Designing a minibinder against a DUF469 domain-containing protein

The surface covered by the binder centered on a glycine-rich strand of the target, a DUF469 domain-containing protein from Alteromonadales. On one side lay a helix bearing hydrophobic and acidic side chains, and neighboring strands and loops completed the site. All structures and binding effects described here were computed, and none was tested by experiment.

Target sequence: MNSVKNRRLRKKLYLDEFAMLGFEFSCTLNAKDSNDFDSLLSQLVEFVESRELSMGGGGDNTLFSAFICSDHRYKSVTDEDRAAITAWLDENTAIDNVIIGELIDANYGI

Starting binder, 74 residues: MKKSKEIKEEFKRILRRLFKHMEKIAEQMGPSTRFFLKPPPEILKELGIKIKVVPFNASEFEELKEKFLEILEQ

In the starting model, binder R34, F36 and K38 made backbone hydrogen bonds with target G59, G57 and M55, pairing strand with strand. The binder's first helix lay across target G56, G57 and F67 and reached toward target Y14 and R73. In each round, a script mutated the best design so far, called the reference, and the variant was compared with it. Mutations always refer to the binder.

1. K38V and P55L, within the binding region, had a neutral influence on predicted binding. Valine gave up the lysine's salt bridge with target D71 and its hydrogen bond to the target L53 backbone, but kept the strand pairing and added packing against target M55. Binder L55 still touched target L41 but not D38. New packing may have offset the lost polar contacts, and the starting design remained the reference.

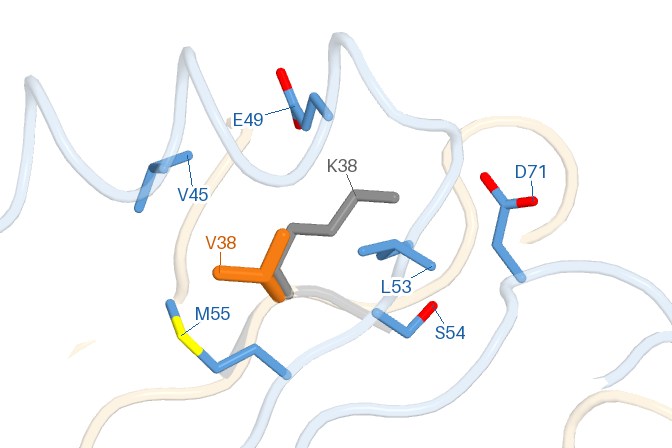
K38V near target V45, E49, M55 and D71, with the old side chain in gray, the new one in orange and target residues in blue. Only one of the repeated predictions is pictured each time, with dashes for its possible hydrogen bonds; the discussion ignores those that don't recur across predictions.

2. For F36E with K38M, the predicted effect was unfavorable for binding. Glutamate kept the backbone bond to target G57 but lost the ring's contact with target M55. Methionine lay against target V45, V48, E49 and M55, without the salt bridge. Placing a charge beside hydrophobic target L41 was a plausible cost, although neither mutation was tested alone. Both were discarded.

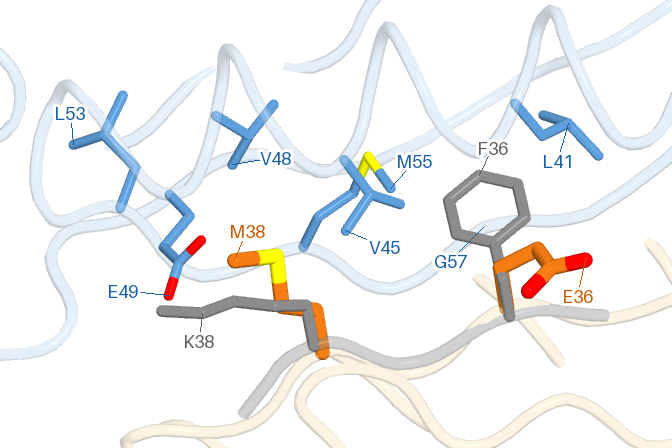
K38M and F36E with target L41, V45, V48, E49 and M55.

3. The R17K, I25T, L37V variant's predicted affinity decreased, leaving the reference unchanged. Binder K17 preserved the packing against target F67 and A106 and added a hydrogen bond to the target G109 backbone. Binder I25 had covered target G57, G58 and S65, whereas threonine reached only G58. Binder position 37 stayed at the margin of the interface. Poorer coverage of the target strand may have contributed.

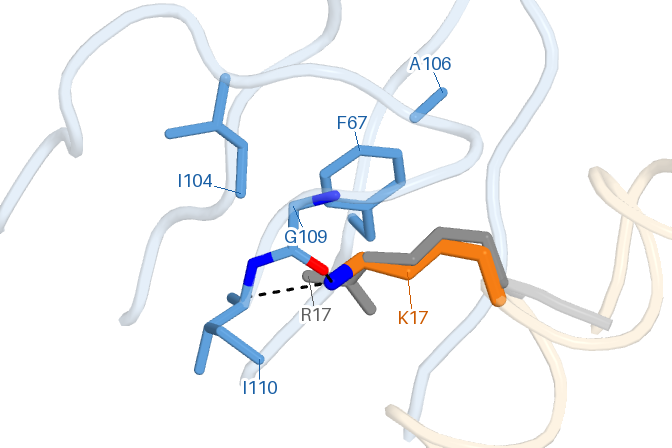
R17K with target F67, A106 and G109.

4. M22I with F35Y improved predicted affinity for the target. Isoleucine covered target G56 and G57 as methionine had, and tyrosine, like phenylalanine, only grazed target G57 and G58. Among shifts elsewhere, binder F36 gained contact with target G56 and binder K20 bonded to the target G109 backbone, while binder H21 lost its bond to target A66. A branched, less flexible side chain may suit the flat glycine surface, but the contacts did not single out either mutation. This variant became the reference.

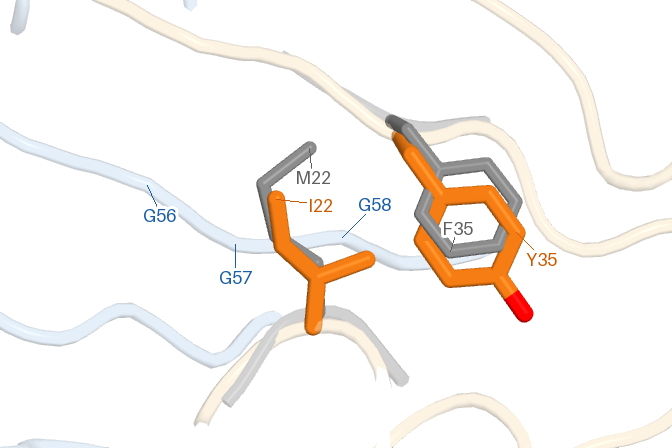
M22I and F35Y with target G56, G57 and G58.

5. P40Y, in the loop after the binder's pairing strand, strongly disfavored binding in the prediction. Tyrosine rested against target D71 just as proline had, and the small changes elsewhere did not explain so large a drop. Proline restricts the backbone, so its role may have been to shape the loop. The mutation was dropped.

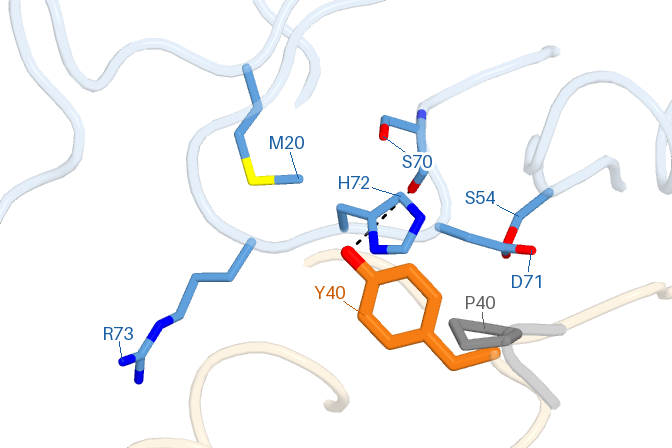
P40Y with target S54, D71, H72 and R73.

6. The computed effect of E6K with I25T was unfavorable for binding. Binder K6 put a positive charge near target R73, where glutamate had made only faint contact. Threonine again lost the isoleucine's contacts with target G57 and S65. Repulsion, reduced packing or both could have been responsible, and the reference stood.

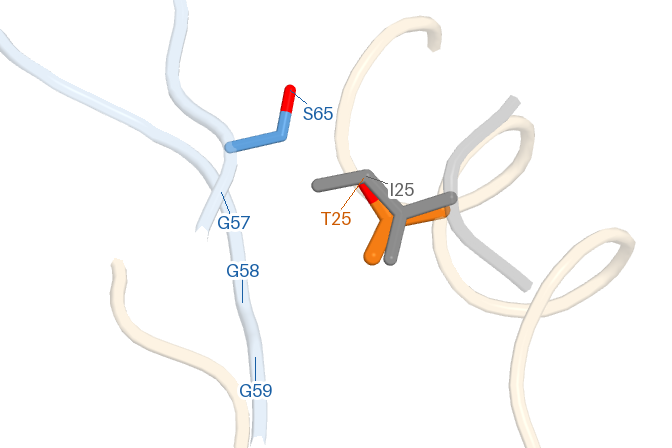
I25T with target G57, G58 and S65.

7. The L37T variant's predicted affinity decreased sharply, and it was set aside. Leucine had only brushed target M55 and G56, yet with threonine the binder could not be placed reliably on the target. Direct contacts did not account for this. The larger, hydrophobic leucine may have supported the binder's own fold, holding its strand in position for pairing.

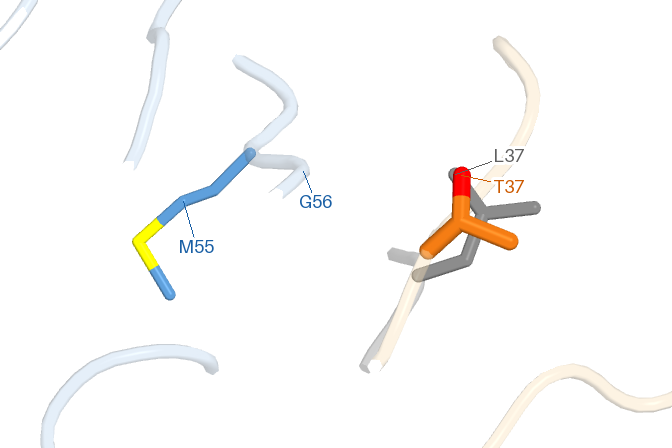
L37T with target M55 and G56.

8. Together, E6G, F36Q and P40I greatly weakened predicted affinity. No dependable bound arrangement emerged. In the reference, binder F36 had nestled among target F37, L41, M55 and F64, a hydrophobic environment that polar glutamine would probably suit poorly. However, glycine can also destabilize a helix, and the proline beside target D71 was gone, so the cause remained open. None was kept.

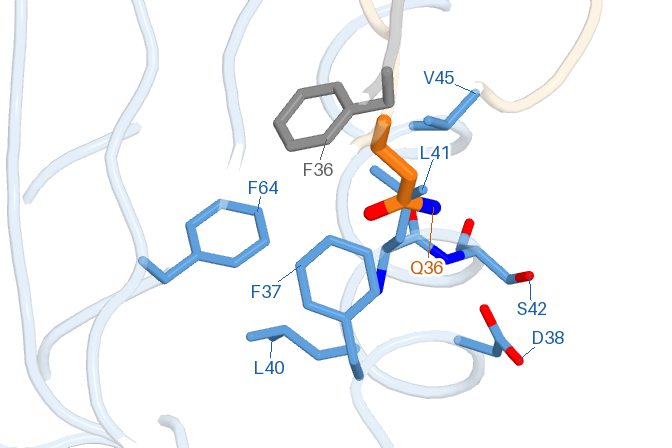
F36Q, with the variant laid onto the earlier design's pose, near target F37, L41, V45 and F64.

9. L18Q and F36Y, both within the binding region, strongly disfavored modeled binding and were rejected. The variant's placement was too uncertain for its contacts to be read. Binder L18 had lain against target M55, G56, F67 and C69, and binder F36 had filled the hydrophobic pocket. Both mutations put polar groups in largely nonpolar surroundings, where they may have lacked hydrogen-bond partners.

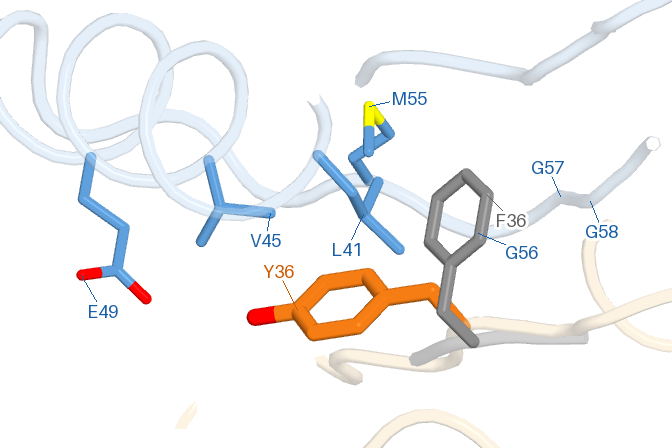
F36Y with target L41, V45, M55 and G57.

10. For I25N, F36L and K38E, the predicted effect was highly unfavorable. Asparagine withdrew from the target glycines. Leucine touched target V45, M55 and F64 but lost much of the ring's reach, including target F37 and L41. Glutamate forfeited the salt bridge with target D71 and sat near the like charge of target E49. Each change offered a plausible penalty, and the reference stayed.

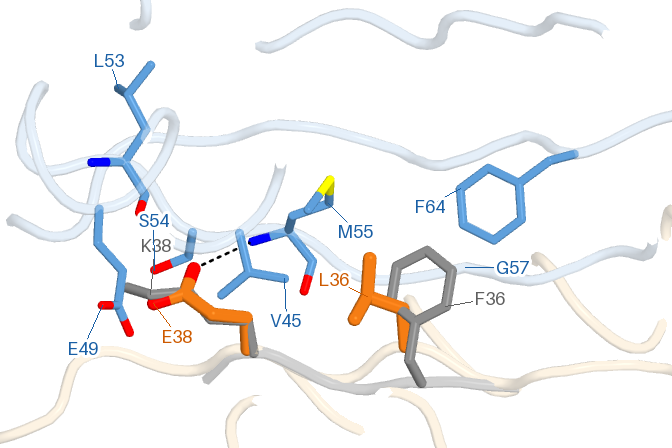
F36L and K38E with target V45, E49, M55 and F64.

11. The I22S, K24Y, L37V variant's computed affinity fell steeply. Serine hydrogen-bonded to the target G57 backbone but no longer covered target G56. Tyrosine lost the lysine's salt bridge with target E24 and found no lasting partner, while binder position 37 remained peripheral. The new hydrogen bond apparently could not repay the combined losses, and the variant was discarded.

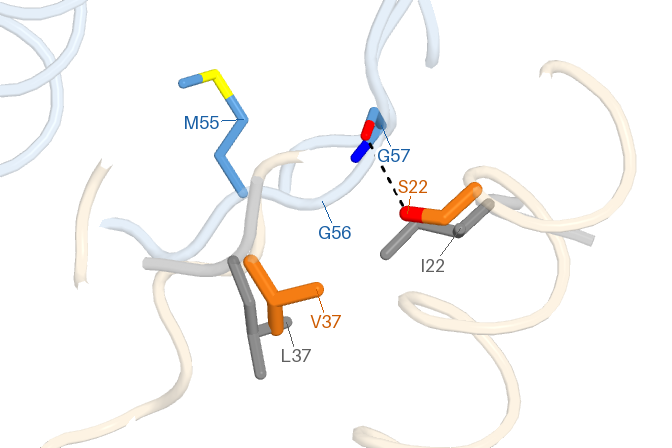
I22S and L37V with target M55, G56 and G57.

12. E10F improved predicted affinity for the target. Glutamate had hydrogen-bonded to target Y14 and touched target R73. Phenylalanine instead lay against target M20, D71, H72 and R73. Although this patch contains charged residues, their carbon-rich portions and the methionine offer surfaces for an aromatic ring, and the broader packing probably outweighed the lost bond. Because it came alone, E10F could be credited directly, and it joined M22I and F35Y in the reference.

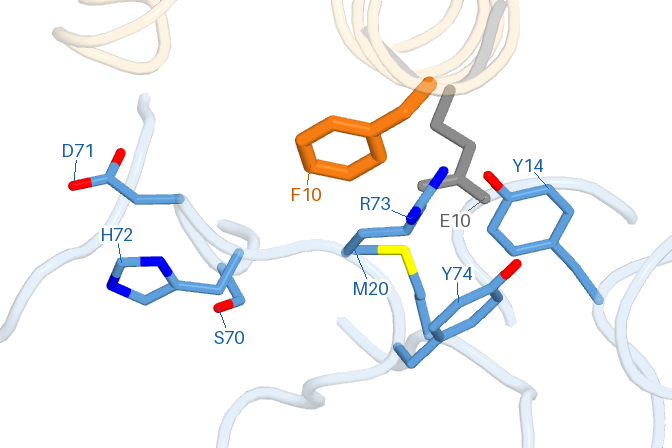
E10F with target Y14, M20, D71, H72 and R73.

13. P39N, at the edge of the binding region, strongly disfavored predicted binding. Proline had made only glancing contact with target S54 and D71, but the asparagine variant had no well-defined position on the target. As in round 5, a loss of loop rigidity was a reasonable inference. Proline was retained.

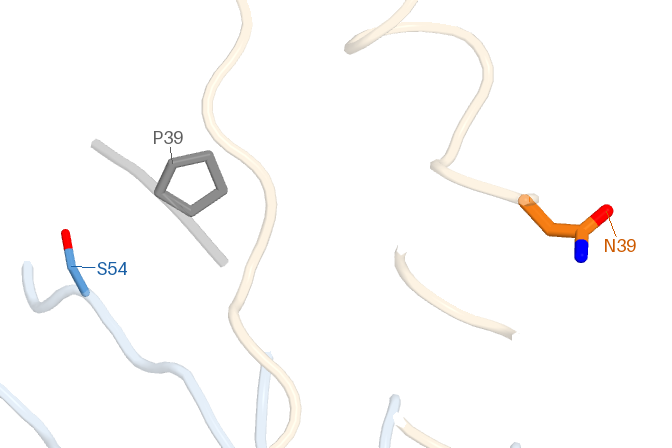
P39N, with the variant laid onto the earlier design's pose, near target S54.

14. The modeled effect of K2S, K38H and I51T was favorable for binding. Histidine kept the backbone bond to target M55 and lay against target V45 and E49, giving up the lysine's links to target L53 and D71. Binder V53 also gained contact with target L41. Binder positions 2 and 51 had no persistent target contacts before or after, which made histidine's fit against the helix a likely but unproven explanation. All three mutations entered the reference.

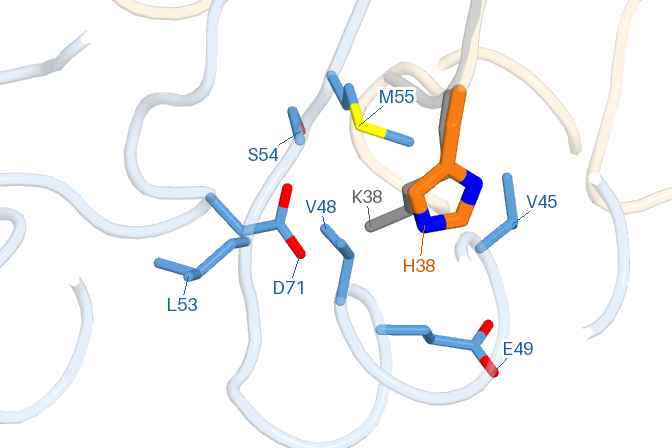
K38H with target V45, E49, L53, M55 and D71.

15. The E70S variant's predicted affinity was maintained. This position, in the binder's third helix, did not engage the target with either side chain, consistent with the lack of effect. The reference kept its glutamate.

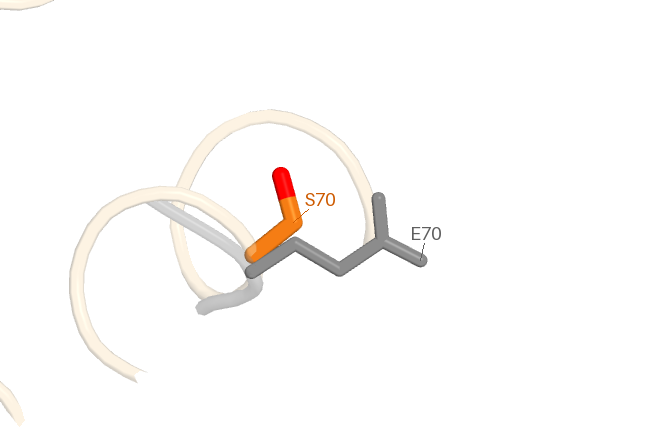
E70S, with no target residue close enough to be drawn.

16. M1D with H38I greatly weakened predicted affinity and was not adopted. The binder's first residue stayed out of the interface. Isoleucine retained the histidine's contacts, added packing against target V48 and M55, and gained a backbone hydrogen bond to target S54. Farther away, contacts shifted along the binder's first helix, where E6 lost a salt bridge with target R73 and F10 lost contact with target D71. The local gains did not explain the outcome, a reminder that added contacts need not mean a better design.

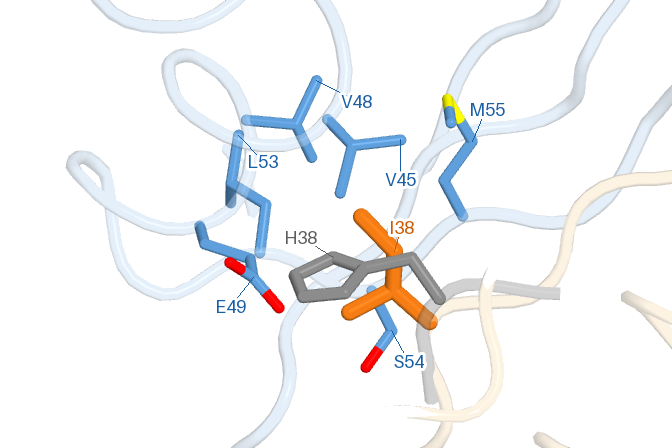
H38I with target V45, V48, E49, S54 and M55.

17. I22N, F36M and P40H, in and around the binding region, strongly disfavored computed binding. The modeling settled on no reliable complex. The variant had replaced the hydrophobic cover over target G56 and G57, the ring beside target L41, M55 and F64, and a loop proline. Any of these might have mattered, and the reference was retained.

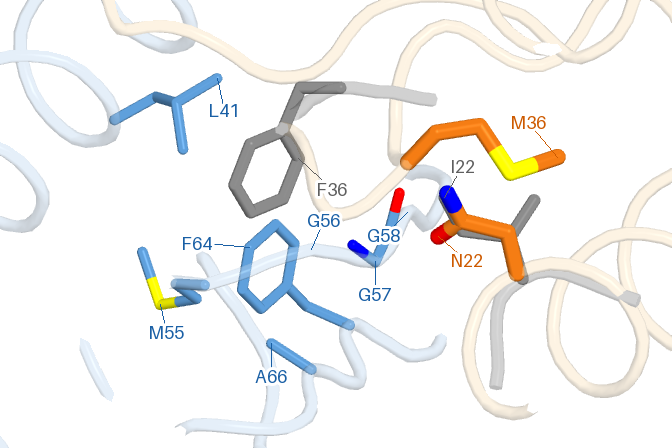
F36M and I22N with target L41, M55, G56, G57 and F64.

18. For G30P, the predicted effect was neutral for binding. Neither residue made sustained contact with the target from this loop between the binder's first helix and strand. The loop appeared to tolerate proline without benefiting from it, so glycine stayed.

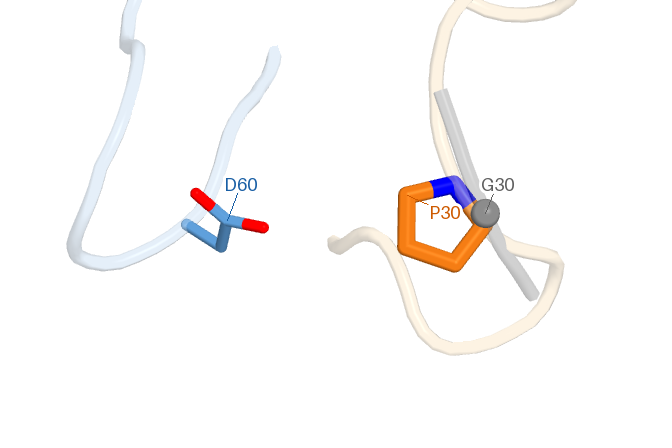
G30P with target D60.

19. The P39Q variant's predicted affinity decreased, and it was not kept. Glutamine skimmed target S54 and M55, where proline had skimmed target S54 and D71. Elsewhere, binder V53 lost contact with target L41 and binder I14 regained target M20. The penalty was milder than with asparagine, but both results suggested a structural role for this proline.

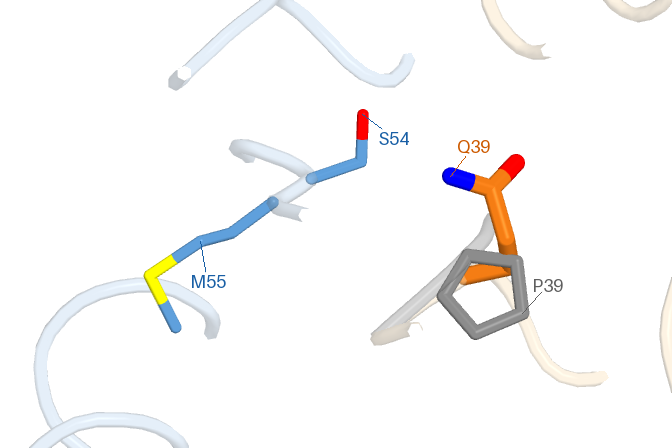
P39Q with target S54 and M55.

The best design overall came from round 14 and carried K2S, E10F, M22I, F35Y, K38H and I51T. Its predicted binding was far better than that of the starting design, and its interface was modeled with confidence.

Final binder sequence: MSKSKEIKEFFKRILRRLFKHIEKIAEQMGPSTRYFLHPPPEILKELGIKTKVVPFNASEFEELKEKFLEILEQ

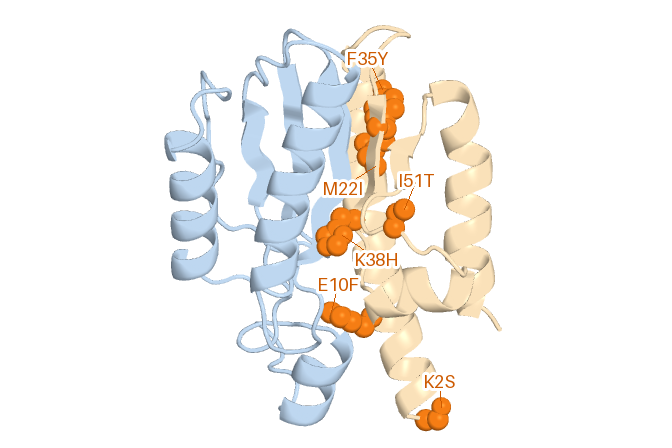
The whole final complex, with the target in pale blue, the binder in pale orange and side chains that differ from the start as orange spheres.

Taken together, the predictions favored a binder that paired its backbone at positions 34, 36 and 38 with the target's glycine-rich strand and covered that strand with hydrophobic side chains, here binder L18, I22 and I25. Glycine leaves its backbone exposed, so the binder probably had to supply the bulk for close packing. Phenylalanine was favored at binder position 10, against target M20 and the D71 to R73 loop, and at binder position 36, against target L41, M55 and F64. Every variant that replaced binder F36, or put a polar residue at binder position 18, 22 or 25, fared worse, though each carried other mutations too.

Around that core, the best model held histidine at binder position 38, where a salt bridge to target D71 appeared dispensable and extra aliphatic packing brought no evident benefit. It also matched charges at the rim, pairing binder E6, K24, R34 and K52 with target R73, E24, D38 and E49, respectively. The predictions argued tentatively against placing like charges near target R73 or E49, and more directly against replacing binder L37, P39 or P40, where single mutations were costly despite little contact with the target.